# Side-chain preferences of a minibinder against a DUF86 domain-containing protein

The target is a DUF86 domain-containing protein with the sequence: MKDDKVFLYNILESIIKIETYTNSDKDEFMTSGIIQDAVIRNLEIIGEATKRVSRRLKEQTPEIPWTQMAGLRDVLIHDYMGISLKIVWNVVQNELPRLKIRIMELLD

The starting design is a 68-residue minibinder: MKKKEAILEQLIVVAGGFFDVDTEAKEILLKAAKRGKENGEVTLSKEDVEILKEKYPQYSENFEEFLQ

Structure prediction before any mutation:
């Protein structure tokens, strides 16, 4: 758990950065390459940190979608030109808020 | 790798549900990916798109991009 907290804080920090960068409407995200790049980079950081979280913690927390978090990073880096901004936005809007709550609970 | 194939791989990750896994939806998307690898064209039937849209309405536009 001690080493895991480093990676959990990395995940939380990247979620907060995404929230800060997209603390605006969907239209700005869809039109701003800078915001798009910053969001995608932080999703990749989340996935990388997820891969470093211990197997023990993951087994103890099956409600957290560890596989999907890591898998998103893999598909985002695999084909940079094929990234769907609609899918990314839906992850930001519909998946990250629930993830943030779960990560914060682990850190408390 | 073609853009449609990359989008399908992204959908398999997210539309299989981060938090709400749906086996039928995941199987539909995985079968489409297999067809794409085998014959180079990724399409979904209208029936499959309607199933996916019912389960994951937030990705409806993405699913519709694959209609035959």
């Amino acid at each position: 758990m001690k080493d895991d907290k480093v990676f959990l804080y990395n995940i939380l920090e990247s979620i907060i950065k995404i929230e800060t960068y997209t603390n605006s409407d969907k239209d700005e995200f869809m039109t701003s390459g800078i915001i798009q790049d910053a969001v995608i980079r932080n999703l990749e950081i989340i996935g990388e940190a997820t891969k470093r979280v211990s197997r023990r913690l993951k087994e103890q927390t099956p409600e957290i979608p560890w596989t999907q978090m890591a898998g998103l990073r893999d598909v985002l880096i695999h084909d940079y030109m094929g990234i769907s901004l609609k899918i990314v936005w839906n992850v930001v809007q519909n998946e990250l808020p629930r993830l943030k709550i779960r990560i914060m609970e682990l850190l408390d | 790798m073609k853009k449609k194939e990359a989008i399908l791989e992204q959908l398999i990750v997210v539309a299989g549900g981060f938090f709400d896994v749906d086996t039928e939806a995941k199987e539909i998307l995985l079968k489409a990916a297999k067809r794409g690898k085998e014959n180079g064209e990724v399409t979904l039937s209208k029936e499959d798109v309607e199933i996916l849209k019912e389960k994951y309405p937030q990705y409806s536009e993405n699913f519709e991009e694959f209609l035959q």

All structures and effects on binding described here are computational predictions, and none has been measured.

The site is largely helical. Binder helix 1 lays V13 against target Q68, G71, L72 and V75, while binder Q10 hydrogen-bonds to the backbone of target G82 and S84. The following loop places binder F18 and F19 in a patch that includes target P65, M69, E95, R98 and L99. Further along the binder, Q58, Y59, E61 and N62 meet target S84, K86, I87 and N90. Each round modifies the running best, initially the starting design, and is judged against it.

## Helix 1 and target I87

Round 1 combines L11M and V13S, and predicted affinity decreases. Binder L11 originally rests on target I87, and binder V13 covers the target surface around G71 and L72. The variant cannot be placed reliably, so its contacts are unknown. Serine would offer less nonpolar surface than valine, but its effect cannot be separated from that of methionine.

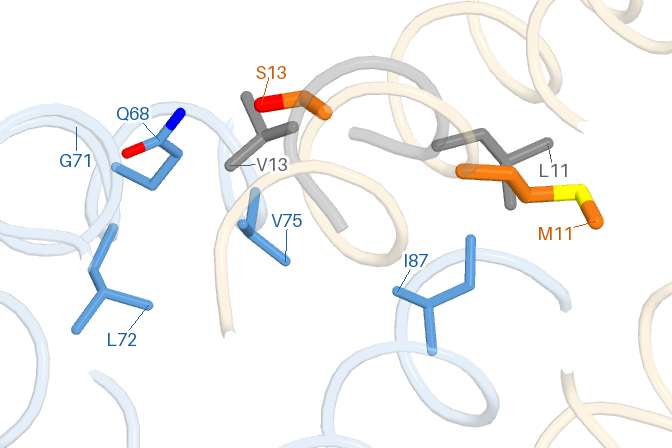
V13S and L11M beside target Q68, G71, L72, V75 and I87, with old side chains in gray, new ones in orange and target residues in blue. These views use one predicted model apiece and draw its polar contacts as dashes; the discussion ignores those that don't recur across predictions.

In round 2, L11R alone is predicted to be very harmful. The leucine that touches target I87 becomes a long, charged residue, and no dependable binding arrangement emerges. A likely explanation is that arginine is costly to bury against an isoleucine, which cannot compensate for its charge.

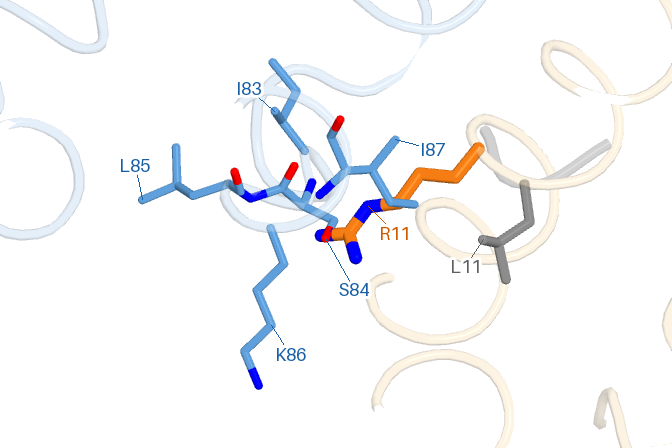
L11R, overlaid on the earlier design's pose, beside target residues I83 to I87.

## The aromatic loop and its surroundings

Round 3 introduces I7T, F19W and Y59T, with a large predicted loss. In the running best, binder I7 only grazes the target, F19 lies against target P65, R98 and L99, and binder Y59 covers target I87 and N90. The threonines reduce side-chain bulk while tryptophan demands more room. With the variant's position uncertain, any of these could be responsible.

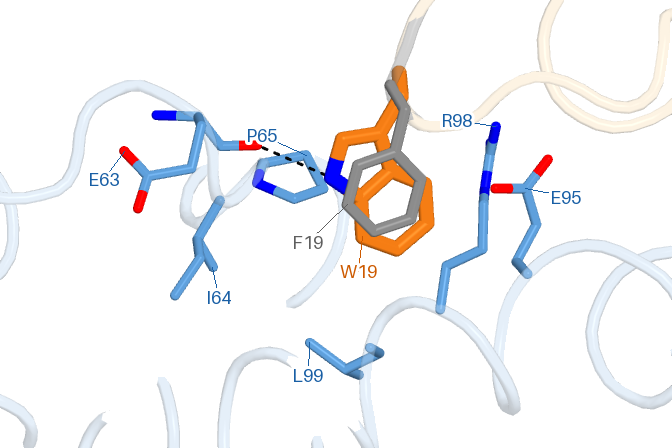
F19W among target E63, P65, E95, R98 and L99.

E9V, F19S and E61Q, in round 4, are predicted to impair binding severely. Binder E9 is marginal to the interface, but serine cannot reproduce the broad ring of F19, and neutral glutamine cannot keep the salt bridge from binder E61 to target K86. Both are plausible costs, although the modelled complex is too uncertain to confirm either.

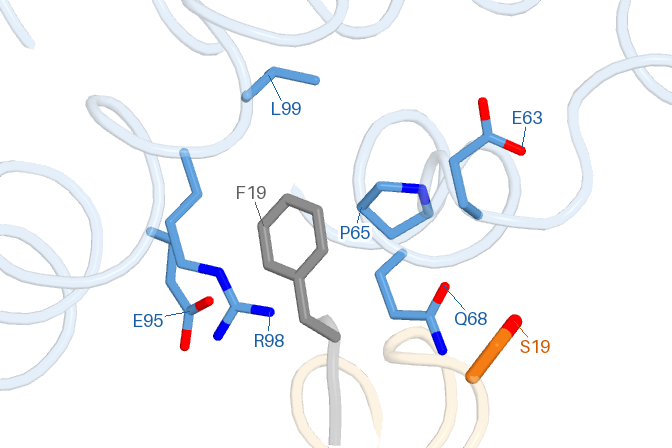
F19S, superimposed on the earlier design's pose, near target P65, E95, R98 and L99.

Round 5 brings A6S, F18W and V21P, and predicted affinity increases. Binder S6 sits on target G82, as alanine does. Binder W18 retains the phenylalanine's contacts with target P65, Q68, M69, L72 and E95 and also reaches V91, which binder V14 no longer touches in this model. Binder P21 gives up a faint contact with target Q68. The larger indole may fill the patch better, and proline may stiffen the loop, but neither is tested alone. All three changes enter the running best.

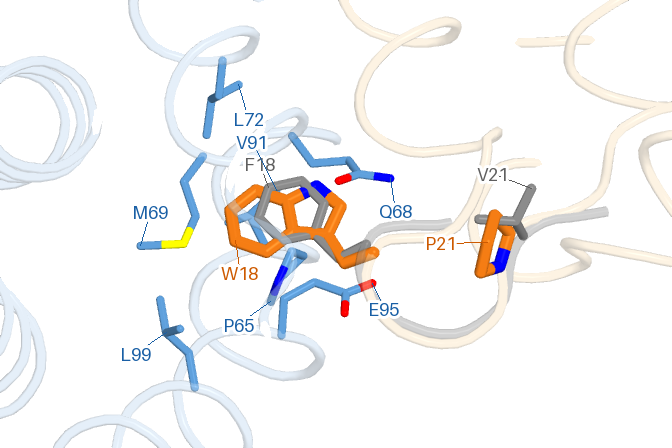
F18W and V21P with target P65, Q68, M69, L72, V91 and E95.

With W18N, the round 6 design is expected to be a much weaker binder. A small polar amide replaces the ring system that spans target P65, M69, L72 and V91, and the binder loses its well-defined placement. This isolated change suggests that the patch depends on a large, mostly nonpolar side chain.

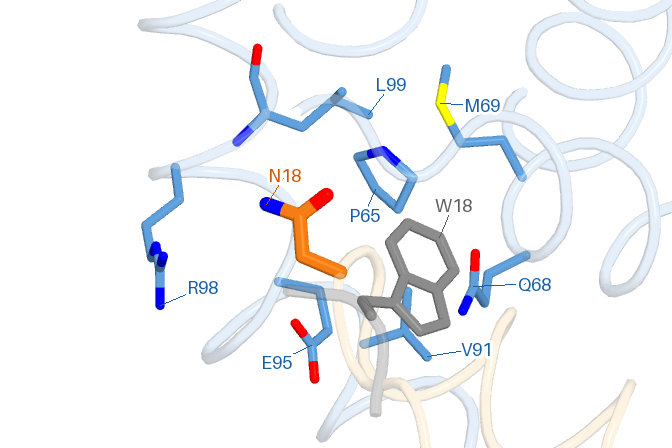
W18N, laid over the earlier design's pose, with target P65, Q68, M69, V91 and E95.

Round 7 pairs Q10T with F19Y and gives a large predicted loss. Binder Q10 normally lies against target V75, I83 and I87 while bonding to the backbone of G82 and S84, and threonine is probably too short to do the same. Tyrosine adds a hydroxyl to the ring beside target P65 and L99. No trustworthy structure is available to distinguish these explanations.

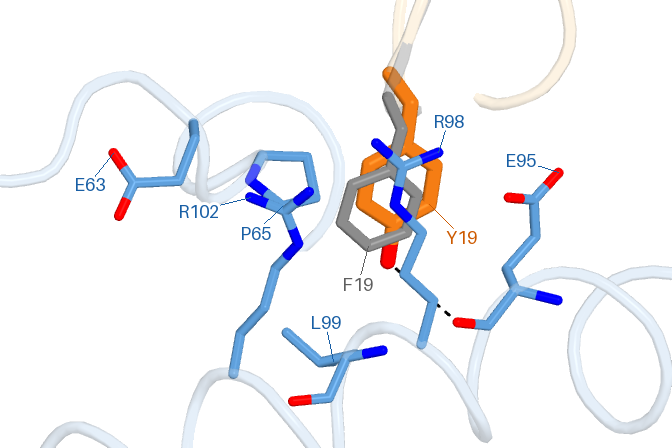
F19Y near target E63, P65, R98, L99 and R102.

F19L alone, in round 8, sharply decreases predicted affinity. In the running best, the phenyl ring contacts target P65, E95, R98 and L99, whereas the leucine variant has no clear docking position. Hydrophobicity alone therefore seems insufficient. The reach and flat face of phenylalanine may suit the proline ring and the aliphatic stems of the charged residues.

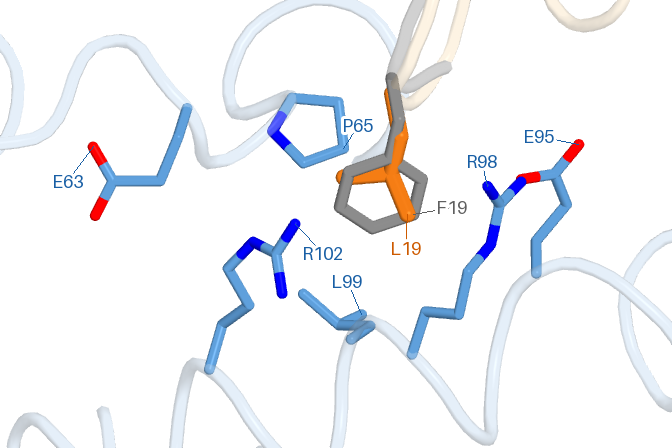
F19L facing target P65, E95, R98 and L99.

Round 9 makes the changes V13I and W18F, which are predicted to impair binding. Isoleucine adds bulk beside target G71 and L72, and phenylalanine restores the smaller ring that does not reach target V91 in the starting design. The result is consistent with a preference for tryptophan, but the new contacts are unresolved and isoleucine may contribute.

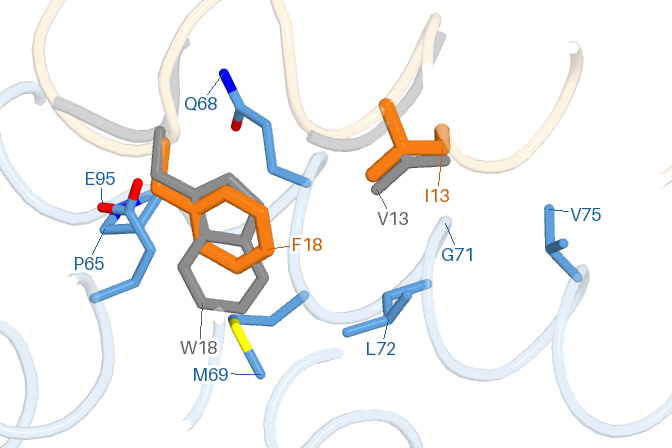
W18F and V13I with target P65, Q68, M69, G71, L72 and V75.

## The loop leading into helix 4

In round 10, Y56A is predicted to improve binding. Neither tyrosine nor alanine at this binder position holds a steady contact with the target. Elsewhere, a backbone hydrogen bond appears between binder W18 and target E95. An indirect adjustment of the fold is possible, but the local contacts do not explain the gain. A56 is carried forward.

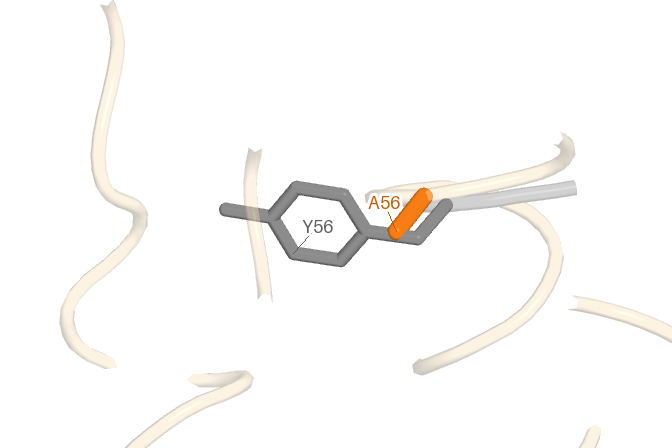
Y56A, with no target residue close enough to be drawn.

Round 11 combines W18H, E61R and N62S, and predicted affinity falls steeply. Histidine is smaller and more polar than the tryptophan it replaces. Arginine puts a positive charge where binder E61 pairs with target K86, and serine shortens binder N62, which hydrogen-bonds to target S84 and touches I87. Each could weaken the interface, but the variant's binding geometry remains undetermined.

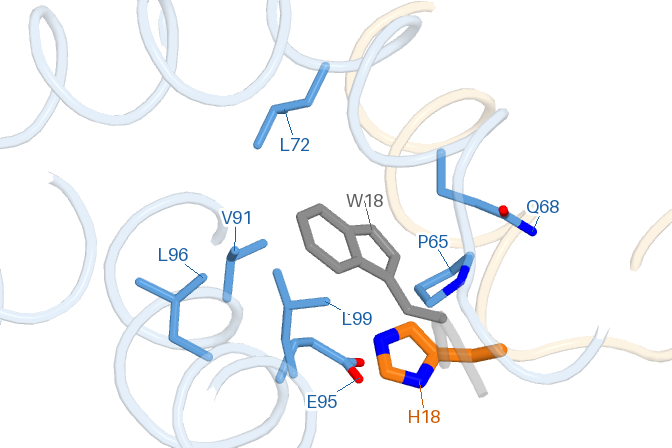
W18H, mapped onto the earlier design's pose, among target P65, Q68, L72, V91 and E95.

## The central face of helix 1 and neighbouring contacts

Q10I and Q58S, in round 12, are predicted to be very harmful. Isoleucine lacks the amide with which binder Q10 can bond to the backbone of target G82 and S84. Binder Q58 makes a backbone hydrogen bond with target N90, which serine could in principle retain. This points tentatively to position 10, although no reliable complex is obtained.

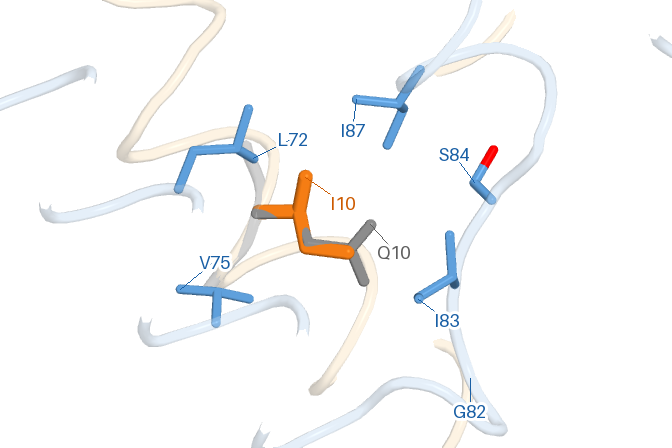
Q10I beside target V75, G82, I83, S84 and I87.

Round 13 introduces Q10Y and V13L, and the design is expected to be a far weaker binder. Both changes enlarge side chains that adjoin target V75, and their new contacts cannot be assigned. Threonine, isoleucine and tyrosine at binder position 10 all accompany large predicted losses, which suggests a need for glutamine's length and amide, though each comes with another change.

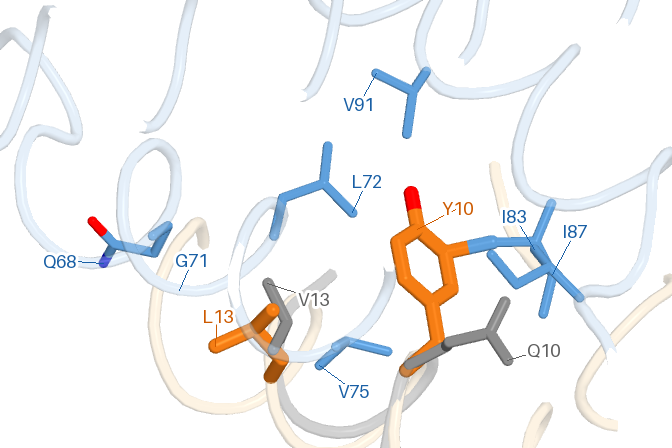
Q10Y and V13L with target Q68, G71, L72, V75, I83 and I87.

L11W and W18Y produce a large predicted loss in round 14. A bulky indole replaces the leucine on target I87, while a smaller ring bearing a hydroxyl replaces the indole by target M69 and V91. Crowding at one position and incomplete filling at the other are reasonable inferences, but the model does not settle on a convincing arrangement.

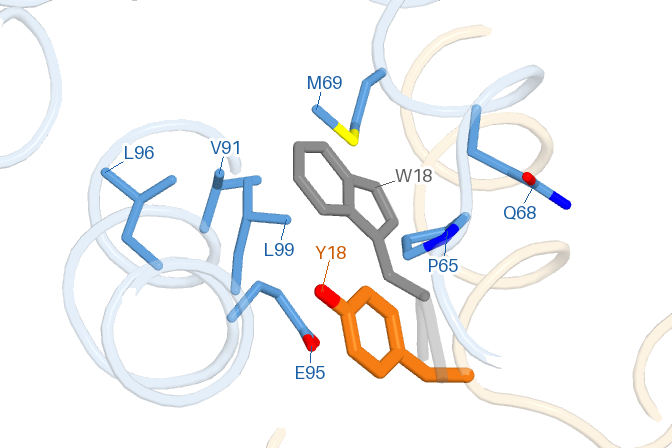
W18Y near target P65, Q68, M69, V91 and E95.

Round 15 tests V13Y alone, and predicted affinity decreases. Tyrosine keeps the valine's contacts with target G71 and V75 but loses Q68 and L72. Binder S6 now touches target D79 and binder E9 meets target V75, while the salt bridge from binder D20 to target R98 disappears. The ring can apparently be accommodated, but compact valine seems to sit better against this helix.

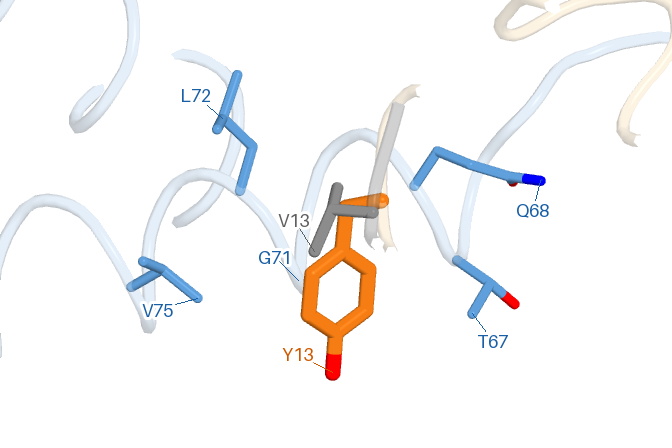
V13Y against target T67, Q68, G71, L72 and V75.

## The supporting helices and the interface rim

In round 16, T23K and F66L are predicted to be helpful. These positions lie in binder helices 2 and 4, and neither makes a lasting target contact before or after the change. Altered internal packing or surface charge might be involved, but the contacts offer no explanation. Both changes join the running best.

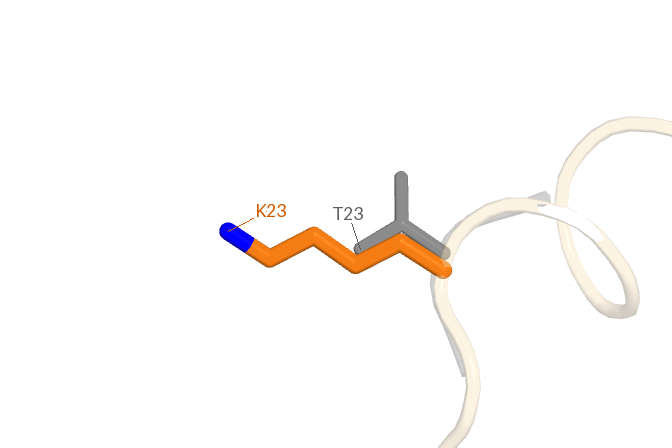
T23K, with no target residue near enough to appear.

E9K, in round 17, leaves predicted affinity about the same. The binder's glutamate only brushes target V75 and H78, whereas lysine rests on V75. Binder S6 gains contact with target D79, and binder V13 loses contact with target V75. This rim position appears to accept either charge, and the running best keeps E9.

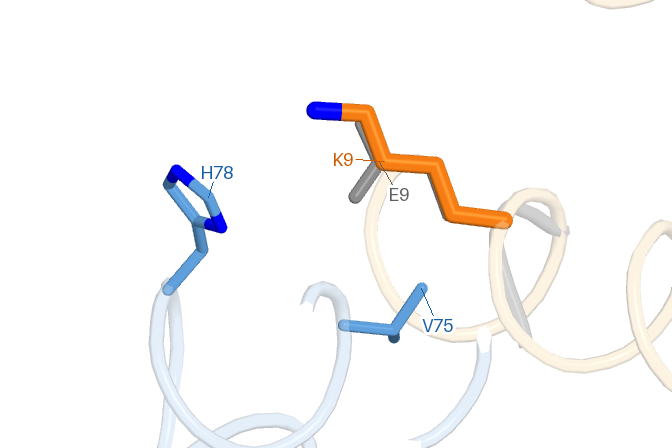
E9K beside target V75 and H78.

Round 18 combines K2S, R35K and V49I, which are predicted to be harmless but bring no clear gain. Serine removes a glancing contact between binder K2 and target D79, and binder M1 comes to lie on target H78 and D79. The other two changes are conservative and have no persistent target contact. None is retained.

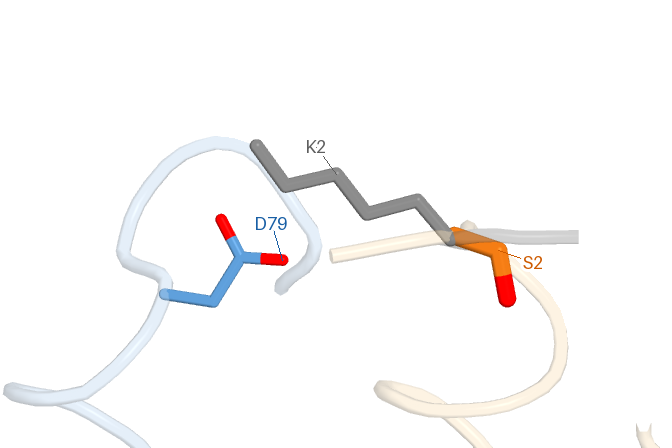
K2S near target D79.

In round 19, E9K, V14A and D22N make little difference to predicted binding. Binder position 9 remains peripheral and position 22 stays off the target, while A14 only skims target I87 and V91, which valine contacts more fully. A backbone hydrogen bond forms between binder G17 and target Q68, and the one between binder W18 and target E95 is lost. Binder S6 and V13 also release target G82 and V75, respectively. These shifts may offset one another, and the running best is unchanged.

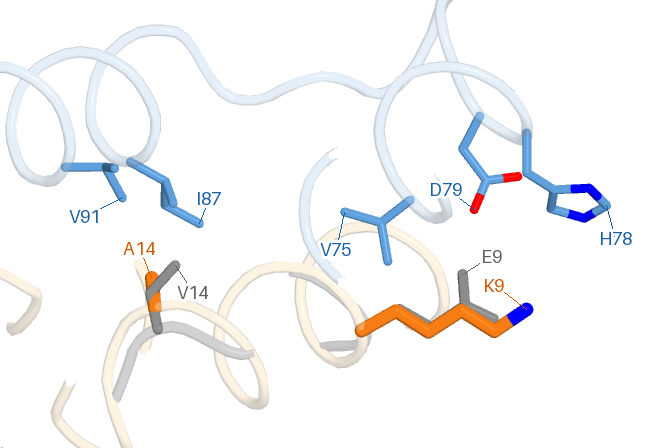
V14A and E9K with target V75, H78, D79, I87 and V91.

## The interface as a whole

The best design overall comes from round 16 and carries A6S, F18W, V21P, T23K, Y56A and F66L. Its interface is modelled with confidence, and it is expected to be a much stronger binder than the starting design.

Its sequence is: MKKKESILEQLIVVAGGWFDPDKEAKEILLKAAKRGKENGEVTLSKEDVEILKEKAPQYSENFEELLQ

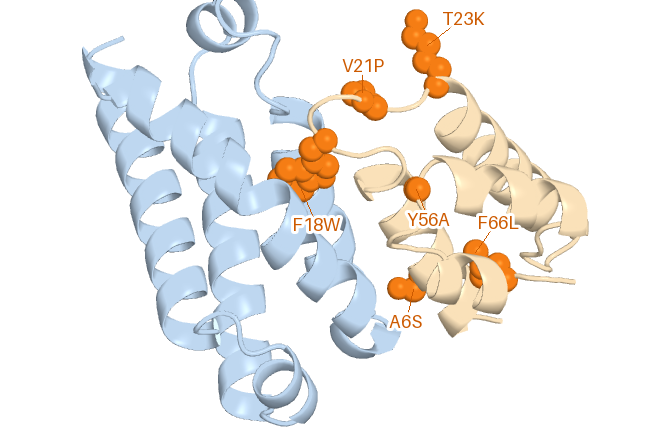
The whole final complex, with the target in pale blue, the binder in pale orange and side chains that differ from the start as orange spheres.

The predictions favor a binder that presents tryptophan at position 18 to target P65, M69, L72 and V91, with phenylalanine at position 19 against target P65, R98 and L99. On binder helix 1, they favor nonpolar L11 on target I87 and compact V13 beside target G71 and L72. Binder Q10, bonding to the target backbone, also appears important, although that evidence comes from combined changes. The same caution applies to binder Y59, E61 and N62, which supply a ring for target I87 and N90, a negative charge for K86 and a hydrogen bond for S84.

Binder positions 2, 9 and 14 appear more tolerant, and some predicted gains arise away from the interface. The clearest changes to avoid, on these predictions, are a positive charge at binder position 11, a bulky ring at 13, a small polar residue at 18 and an aliphatic replacement for the ring at 19.